A Minibinder for a Hymenobacter DUF2147 Protein, Step by Step

The target is a DUF2147 domain-containing protein from Hymenobacter.

Target sequence: MKYLLLPLLLCLQALVPASAQTPLPLGIWADDTGDTHIELYRCGEQLCGRLVWLRTPADANGKPLLDEHHPDPAKRSQPLQNLTVLQNLRYNPQNDRWEDGSLYDPENGRTYSCYVAAAGKDKLEVKGYIGFSLIGRSHYWSRVK

Starting binder sequence: SRKEFLLKKLKELLKIGEKSDNPKVSQLVEIVKNFLLFVIKNLDSNDEGVKKTIEKMIKKIYKFAKEHQEDVEFLNEIIFDIFAEVKDDQ

Predicted starting complex, target first:
Amino acid sequence: MKYLLLPLLLCLQALVPASAQTPLPLGIWADDTGDTHIELYRCGEQLCGRLVWLRTPADANGKPLLDEHHPDPAKRSQPLQNLTVLQNLRYNPQNDRWEDGSLYDPENGRTYSCYVAAAGKDKLEVKGYIGFSLIGRSHYWSRVK
Amino acid sequence: SRKEFLLKKLKELLKIGEKSDNPKVSQLVEIVKNFLLFVIKNLDSNDEGVKKTIEKMIKKIYKFAKEHQEDVEFLNEIIFDIFAEVKDDQ
């Protein structure tokens, strides 16, 4: 009784190792206007972002800037400092980006769909869009820390 | 104001169309122009027919922009600004 070589039951499909994913773009990033810095951080399995620095942190009366354009009047007194502006981003390995997120713009109180992708060393593409990602605006953020 | 913003975008769009020799650019400019004129005429309407017409025009713009990306993708950001203003539910 000498072997029938059974074919290996191992599914030798090339699994993409976790290390093949683009690293999480954690840290502090300057927006493309230079007016804000955004901290990107892990929030569960998602990527989130909060405003951590404003070029102009106070109004004409020396009071902290508020989220005064928020569509919910009950939230209009919350400060811009540490405001969550990115959330719900999940990594999609097919597109090599964090996508299906929300981008909140406190300047006008609008929320867009968004994705985040690497755009070279210490650069990110952050695209806000309406409907499909084709119709959108890309912003290019530079690492601060 | 909302009307002033949309009129400004209309002027920008028409200048782009006048300067371009590309027929796909001119065609998309005409489609977006007709959309802007319809929206400006119907500002503050809550009519369902108006809403459905706006949705239909938006779909037409998406279809054209996708189909002719190589010719017209540089217009995607001005279209985004227009759509953001039109879809604002303030």

Every structure and every outcome described here is a model's computation; nothing has been measured in a laboratory.

1. The starting design is the first parent, and the first step applies A84G/E85W/Q90T. Binder residues A84 and E85 sit on the third helix. A84 lightly touches the target's R110, Y112 and I130, while E85 forms a salt bridge with R110. Q90, in the loop at the chain's end, has no steady contact. The triple replacement ranks far lower, so the parent stays. W85 only grazes R110, and G84 adds nothing new. Losing a negative charge beside a positive one probably contributes, though three replacements made together cannot be told apart.

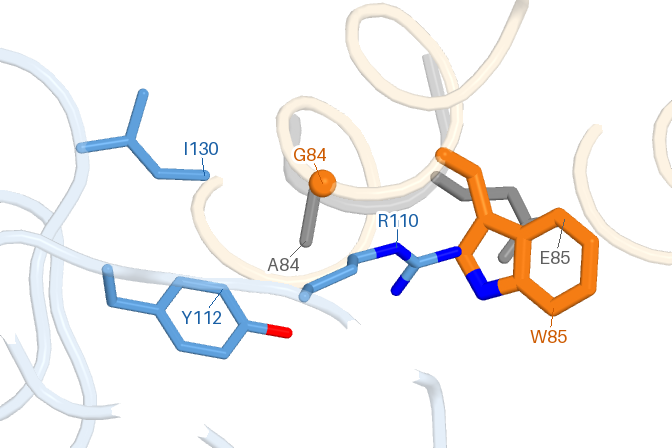
Close-up of A84G and E85W, with the old side chains in gray, the new ones in orange and the target's R110, Y112 and I130 in blue. In every panel, a dashed line is a polar contact in that particular model; some don't hold up in repeat predictions, and the text doesn't count them.

2. The next step is I31L/N76G. I31, on the second helix, touches nothing on the target. N76, on the third, hydrogen-bonds through its side chain to the backbone of the target's L134 and packs against I135. The pair comes out ahead in the prediction and becomes the new parent. G76 keeps only light contact with L134, I135 and G136, while the binder's Y62 now also reaches F132. The contacts do not explain why giving up a hydrogen bond should help, and the two replacements are not separated.

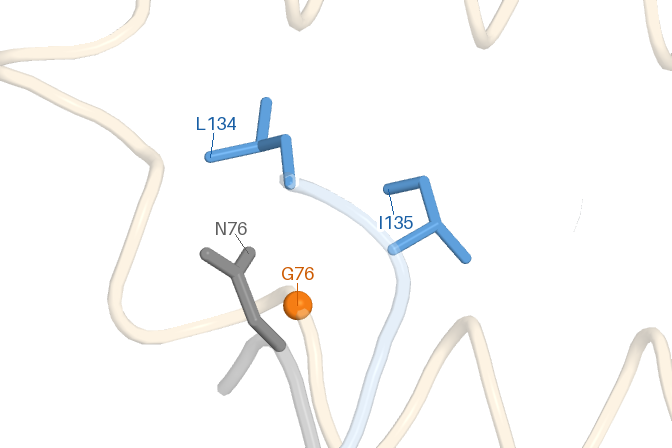
Close-up of N76G beside the target's L134 and I135.

3. F80M changes a central residue of the third helix. F80 packs against seven target residues: Y112, G128, Y129, I130, I135, G136 and R137. The calculation disfavors the replacement, and the parent stays. M80 still packs on five of the seven but loses G128 and Y129. Methionine is greasy but has no aromatic ring, which may be why it fills this site less well.

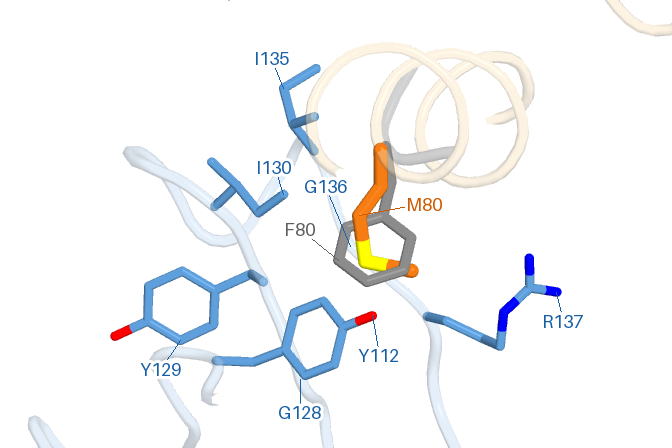
Close-up of F80M among the target's Y112, G128, Y129, I130, I135, G136 and R137.

4. E77W/E85G removes two acidic residues from the third helix. E77 packs on the target's R137 and pairs with its charge; E85 does the same kind of pairing with R110. The double replacement ranks lower than the parent, which is kept. W77 makes only slight contact with G136 and R137, and G85 has no steady contact at all. Two salt bridges to arginines vanish together, a likely reason for the predicted loss, but the step cannot say which matters more.

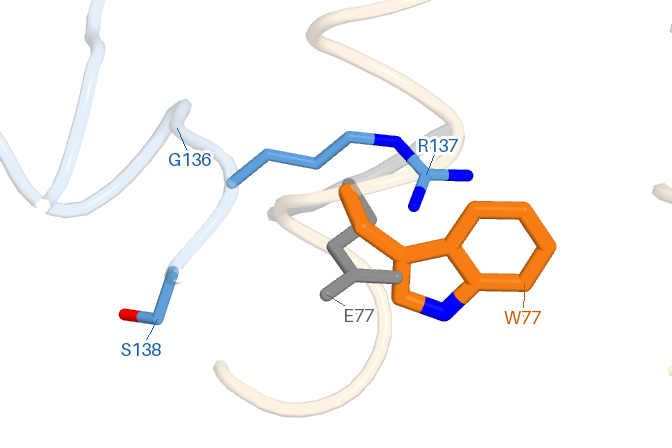
Close-up of E77W near the target's G136, R137 and S138.

5. F80H returns to the central position, where the parent's phenylalanine still packs on the same seven target residues. By the model, the histidine version is far less likely to bind, and it is not carried forward. H80 keeps Y112, Y129, I130, I135 and G136 but loses G128 and R137. Histidine has a ring, yet a more polar one, which probably suits these largely greasy surroundings poorly.

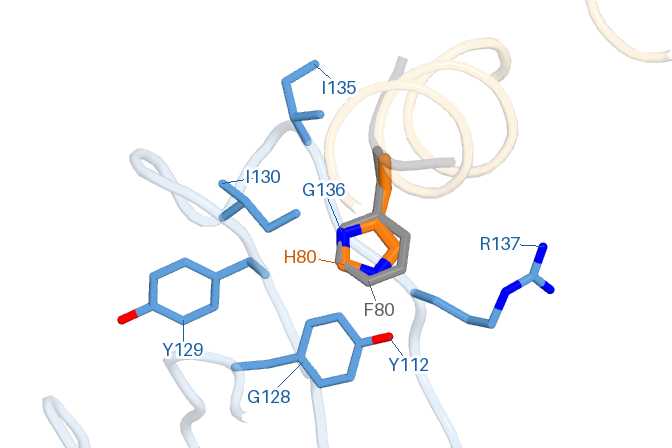
Close-up of F80H among the target's Y112, G128, Y129, I130, I135, G136 and R137.

6. I79M/D81N alters the two residues around F80 and E77's neighborhood on the third helix. I79 packs on the target's I135, and D81 forms a salt bridge with R137. The result is level with the parent, which stays. M79 still packs on I135, and N81 trades the salt bridge for a hydrogen bond to R137. A neutral polar partner may partly stand in for the charge, although Y62 also loses its hydrogen bond to the backbone of I130.

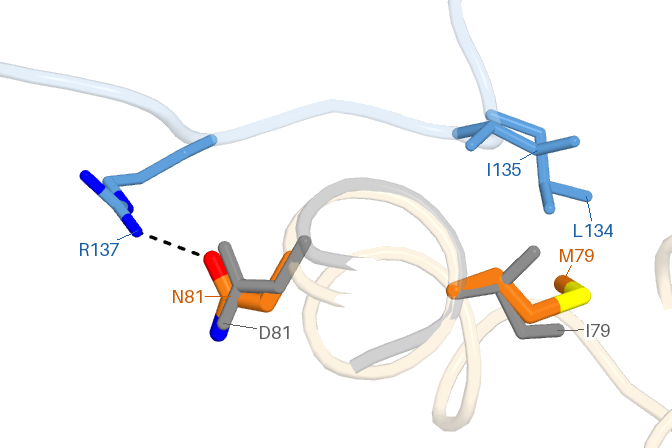
Close-up of I79M and D81N near the target's L134, I135 and R137.

7. F80Y is the most conservative replacement tried at position 80, adding one hydroxyl group to the ring that meets the same seven target residues. It brings a large predicted loss, and the parent stays. Y80 misses only G128, so the contact list alone does not account for the size of the drop. The added polar group may be unwelcome where the phenylalanine is surrounded.

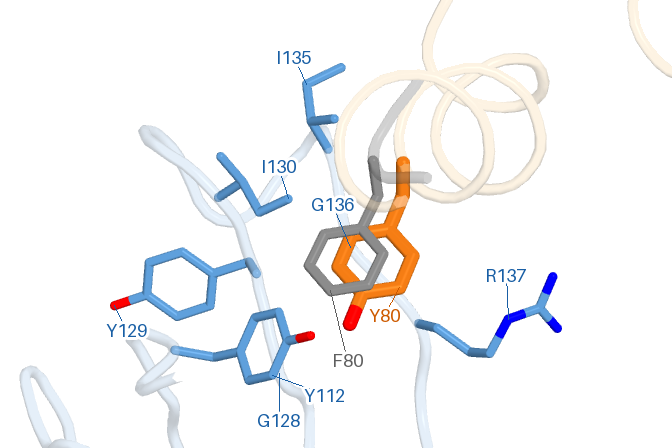
Close-up of F80Y among the target's Y112, G128, Y129, I130, I135, G136 and R137.

8. G76R/I79L pairs a long, charged side chain with a small change of greasy shape. In the parent, G76 lightly touches the target's L134, I135 and G136, and I79 packs on I135. The pair ranks far lower and is dropped. The model cannot settle on how this variant would sit against the target, so no new contacts can be trusted. The bulk and charge of R76 are the more drastic change, but the step does not isolate them.

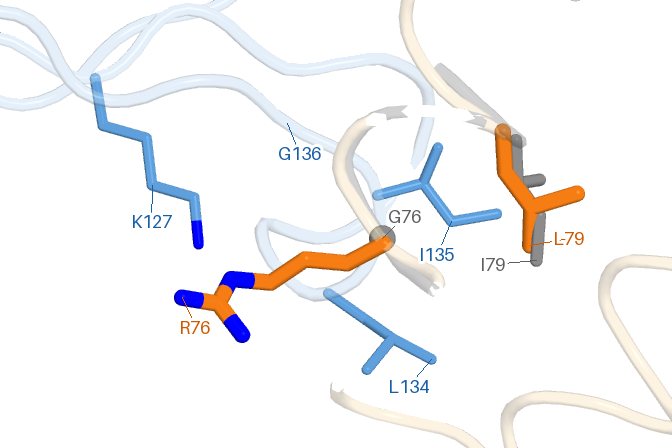
Close-up of G76R and I79L near the target's K127, L134, I135 and G136.

9. K66M/F80L/K87R spans much of the third helix. K66 lightly touches the target's F132 and L134, F80 holds its seven contacts, and K87 packs on I130. The calculation strongly disfavors the trio, and the parent stays. Again the predicted placement is too uncertain to read contacts from. Losing the aromatic ring at position 80 is a plausible cause, in keeping with F80M, but the other two replacements may share in it.

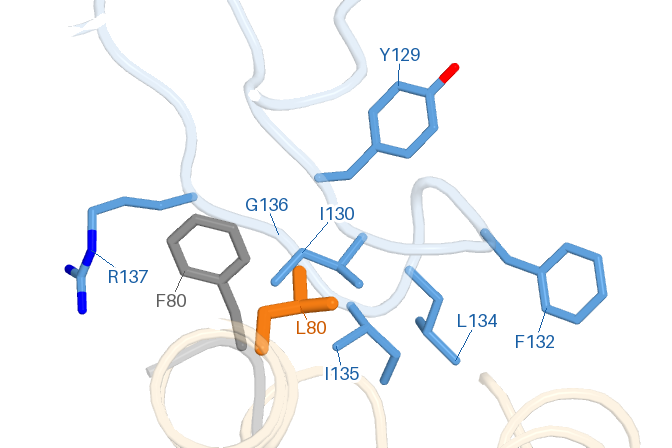
Close-up of F80L, laid onto the earlier design's pose, near the target's Y129, I130, F132, L134, I135, G136 and R137.

10. Y62I acts near the start of the third helix. Y62 hydrogen-bonds to the backbone of the target's I130 and packs on I130, G131, F132 and I135. This single replacement ranks higher than the parent and takes its place. I62 gives up the hydrogen bond and keeps F132 and I135, while the binder's A65 and Q69 now pack on F132 as well. A compact, fully greasy side chain seems to suit these two greasy neighbors.

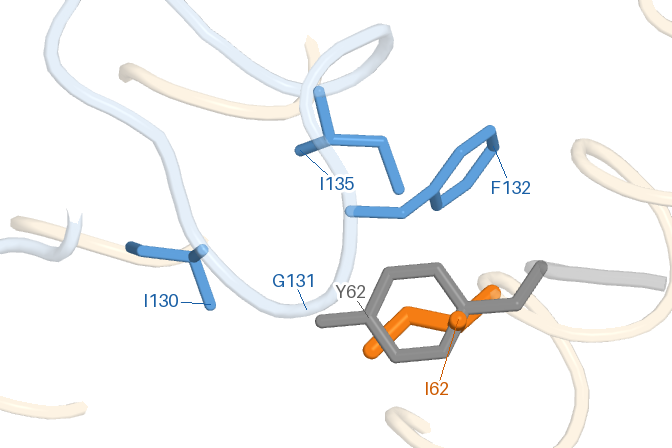
Close-up of Y62I near the target's I130, G131, F132 and I135.

11. G76D/A84M is built on the new parent. G76 has its light contacts with the target's L134, I135 and G136; A84 packs on Y112, and its backbone hydrogen-bonds to R110. The pair ranks far lower, and the parent stays. D76 packs on I135, and M84 packs on R110, Y112 and I130, yet A65 and Q69 lose F132 and Q69 also loses L134. An acidic group beside greasy I135 is a poor match, which may contribute, but M84 cannot be cleared.

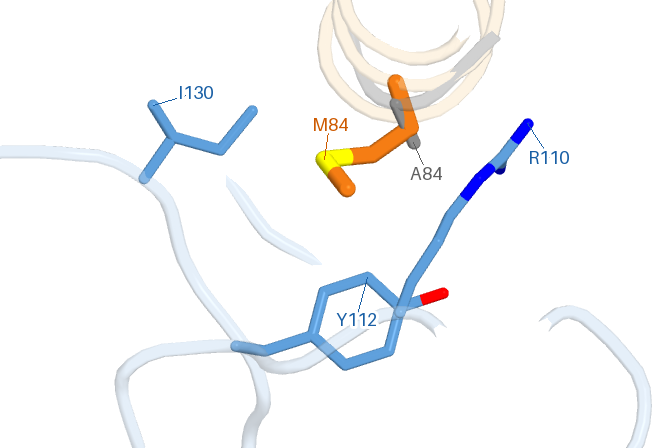
Close-up of A84M near the target's R110, Y112 and I130.

12. I62V/V72F/K87L makes three third-helix replacements. I62 packs on the target's F132 and I135, V72 just reaches L134, and K87 lightly touches I130. The trio comes out behind in the prediction, leaving the parent in place. V62 keeps F132 but swaps I135 for G131, F72 gains no firmer hold, and L87 packs on R110 with a backbone hydrogen bond to it. Valine's smaller size may cost contact at 62, though the blame remains shared.

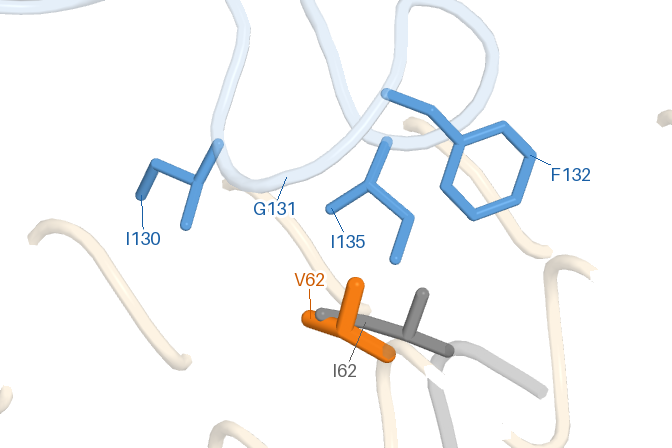
Close-up of I62V near the target's I130, G131, F132 and I135.

13. E18K reverses a charge on the first helix, where E18 has no steady contact with the target. The prediction barely moves, and the parent is kept. K18 touches nothing either, so a neutral result is what its distance from the interface would suggest.

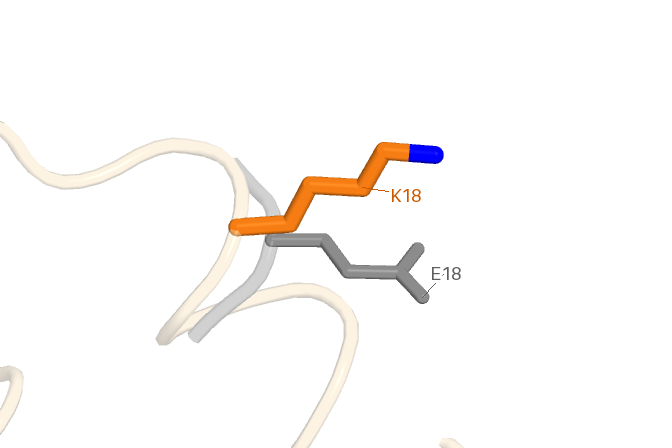
Close-up of E18K, with no target residue close enough to be drawn.

14. G76W places the largest natural side chain where G76 only brushes the target's L134, I135 and G136. By the model, the tryptophan version is far less likely to bind, and the parent stays. Its placement on the target is no longer predicted with confidence. Because this replacement stands alone, the loss belongs to it, and sheer size is the likely reason.

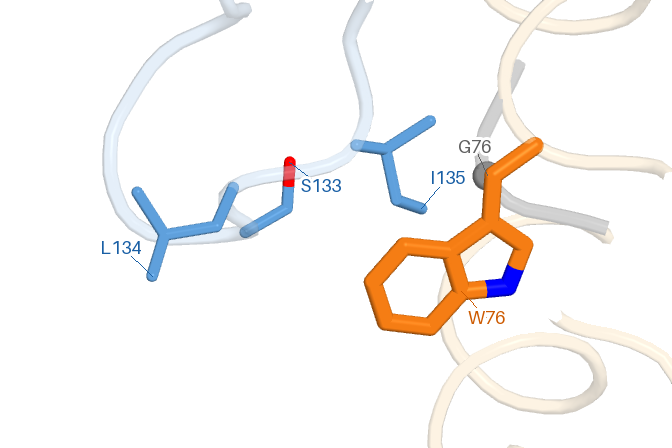
Close-up of G76W near the target's S133, L134 and I135.

15. V72I/E77R combines a slight enlargement with a charge reversal. V72 hardly meets the target's L134, while E77 packs on R137 and forms a salt bridge with it. The pair ranks about even with the parent, which remains. R77 now sits near R137 with the same positive charge, and I72 has no steady contact. Like charges normally repel, so the contacts do not explain the absence of a penalty; I72 might offset one, but that is untested.

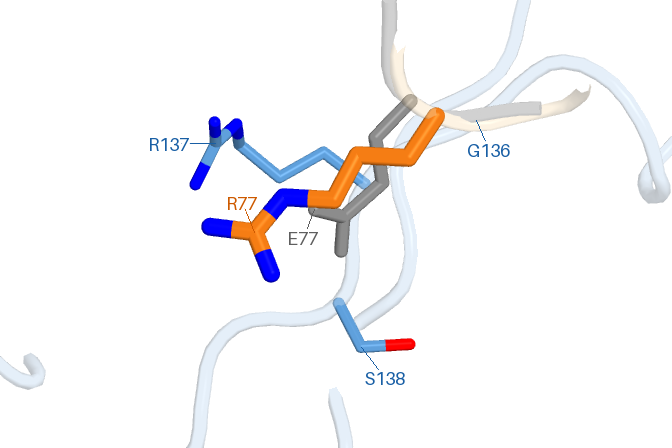
Close-up of E77R near the target's G136, R137 and S138.

16. Q69P puts a proline within the third helix, where Q69 packs on the target's F132 and L134. The calculation finds no real difference, and the parent stays. P69 loses F132 and touches L134 only lightly, so the glutamine's contacts appear to count for little here. Proline usually disturbs helices, which is a reason for caution about this neutral prediction.

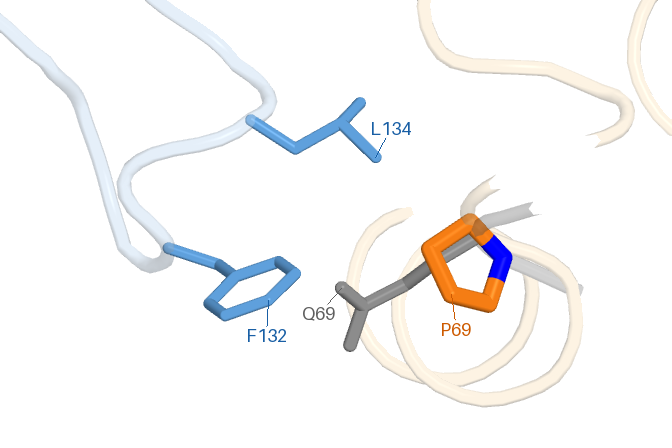
Close-up of Q69P near the target's F132 and L134.

17. D81S/A84F changes two more third-helix residues. D81 forms a salt bridge with the target's R137; A84 packs on Y112 while its backbone hydrogen-bonds to R110. The pair suffers a large predicted loss and is not adopted. S81 keeps a hydrogen bond to R137, and F84 packs on both R110 and Y112, but E77 no longer packs on R137 and F80 loses G128. The bulk of F84 may crowd the site, though the lost charge at 81 could also matter.

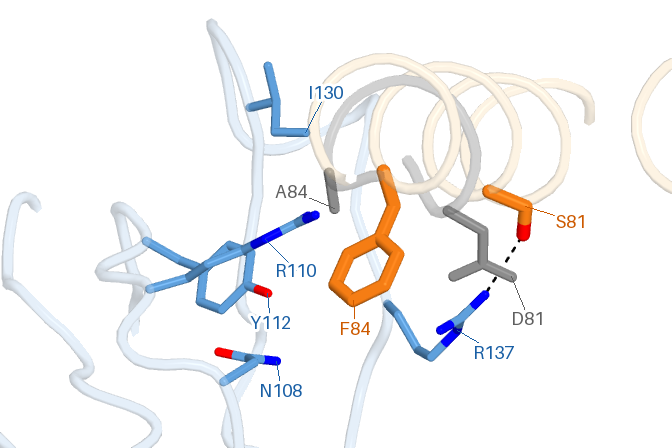
Close-up of A84F and D81S near the target's N108, R110, Y112, I130 and R137.

18. E73K/F74Q/A84D again changes the third helix in three places. E73 packs on the target's L134, F74 has no steady contact, and A84 packs on Y112 with its backbone hydrogen-bonded to R110. The trio is favored by the calculation and becomes the parent. K73 still packs on L134, and Q74 touches nothing. D84 forms a salt bridge with R110 and a hydrogen bond to Y112. That new charge pairing is a likely source of the gain, but the three replacements are not separated.

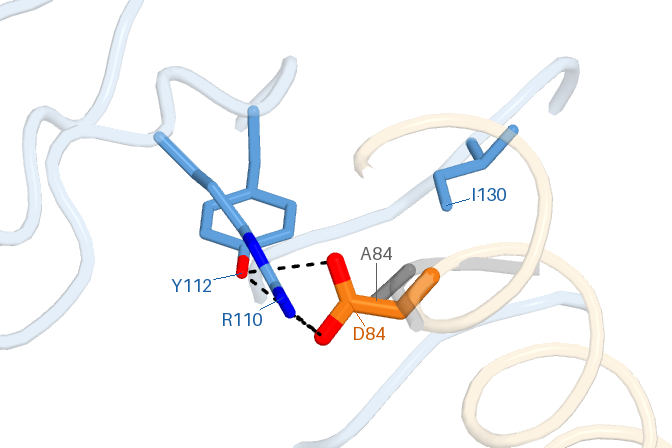
Close-up of A84D near the target's R110, Y112 and I130.

The last parent is the best design overall. It carries I31L/Y62I/E73K/F74Q/N76G/A84D, ranks far higher than the starting design, and has a confidently predicted interface.

Final binder sequence: SRKEFLLKKLKELLKIGEKSDNPKVSQLVELVKNFLLFVIKNLDSNDEGVKKTIEKMIKKIIKFAKEHQEDVKQLGEIIFDIFDEVKDDQ

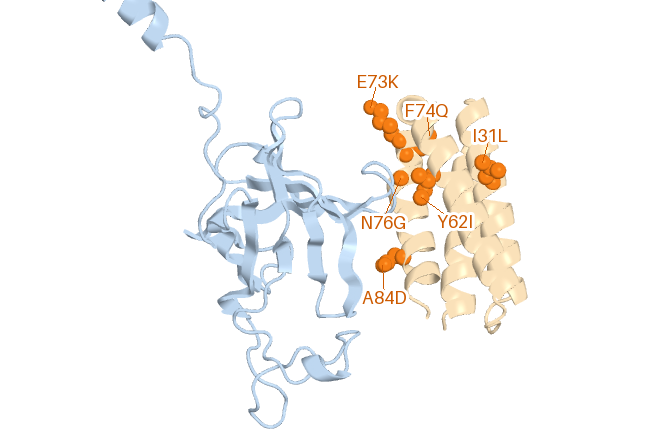
The whole final complex, with the target in pale blue, the binder in pale orange and the side chains that differ from the start as orange spheres.

What this target wants, as far as the predictions go, is a third helix with a greasy center and acidic residues facing the target's arginines. Position 80 is the clearest case: phenylalanine outranks methionine, histidine and tyrosine in single replacements, and leucine fares badly in company. The predictions favor an aromatic side chain there without added polarity.

Position 62 favors isoleucine over tyrosine, against the target's F132 and I135; valine is less certain, having been tried only alongside other changes. Position 76 favors glycine. Tryptophan fails there alone, and arginine and aspartate fail in combinations, so large or charged side chains are best avoided.

Near the target's R110, aspartate at 84 belongs to a favored trio, whereas glycine, methionine and phenylalanine there all belong to strongly disfavored groups. Near R137, acids at 77 and 81 make sensible partners, but the evidence for needing them is mixed: E77R and D81N each appear in neutral pairs, while E77W and D81S appear in losing ones. Positions 18 and 69 tolerate the single replacements tried, so they look like poor places to seek a predicted gain.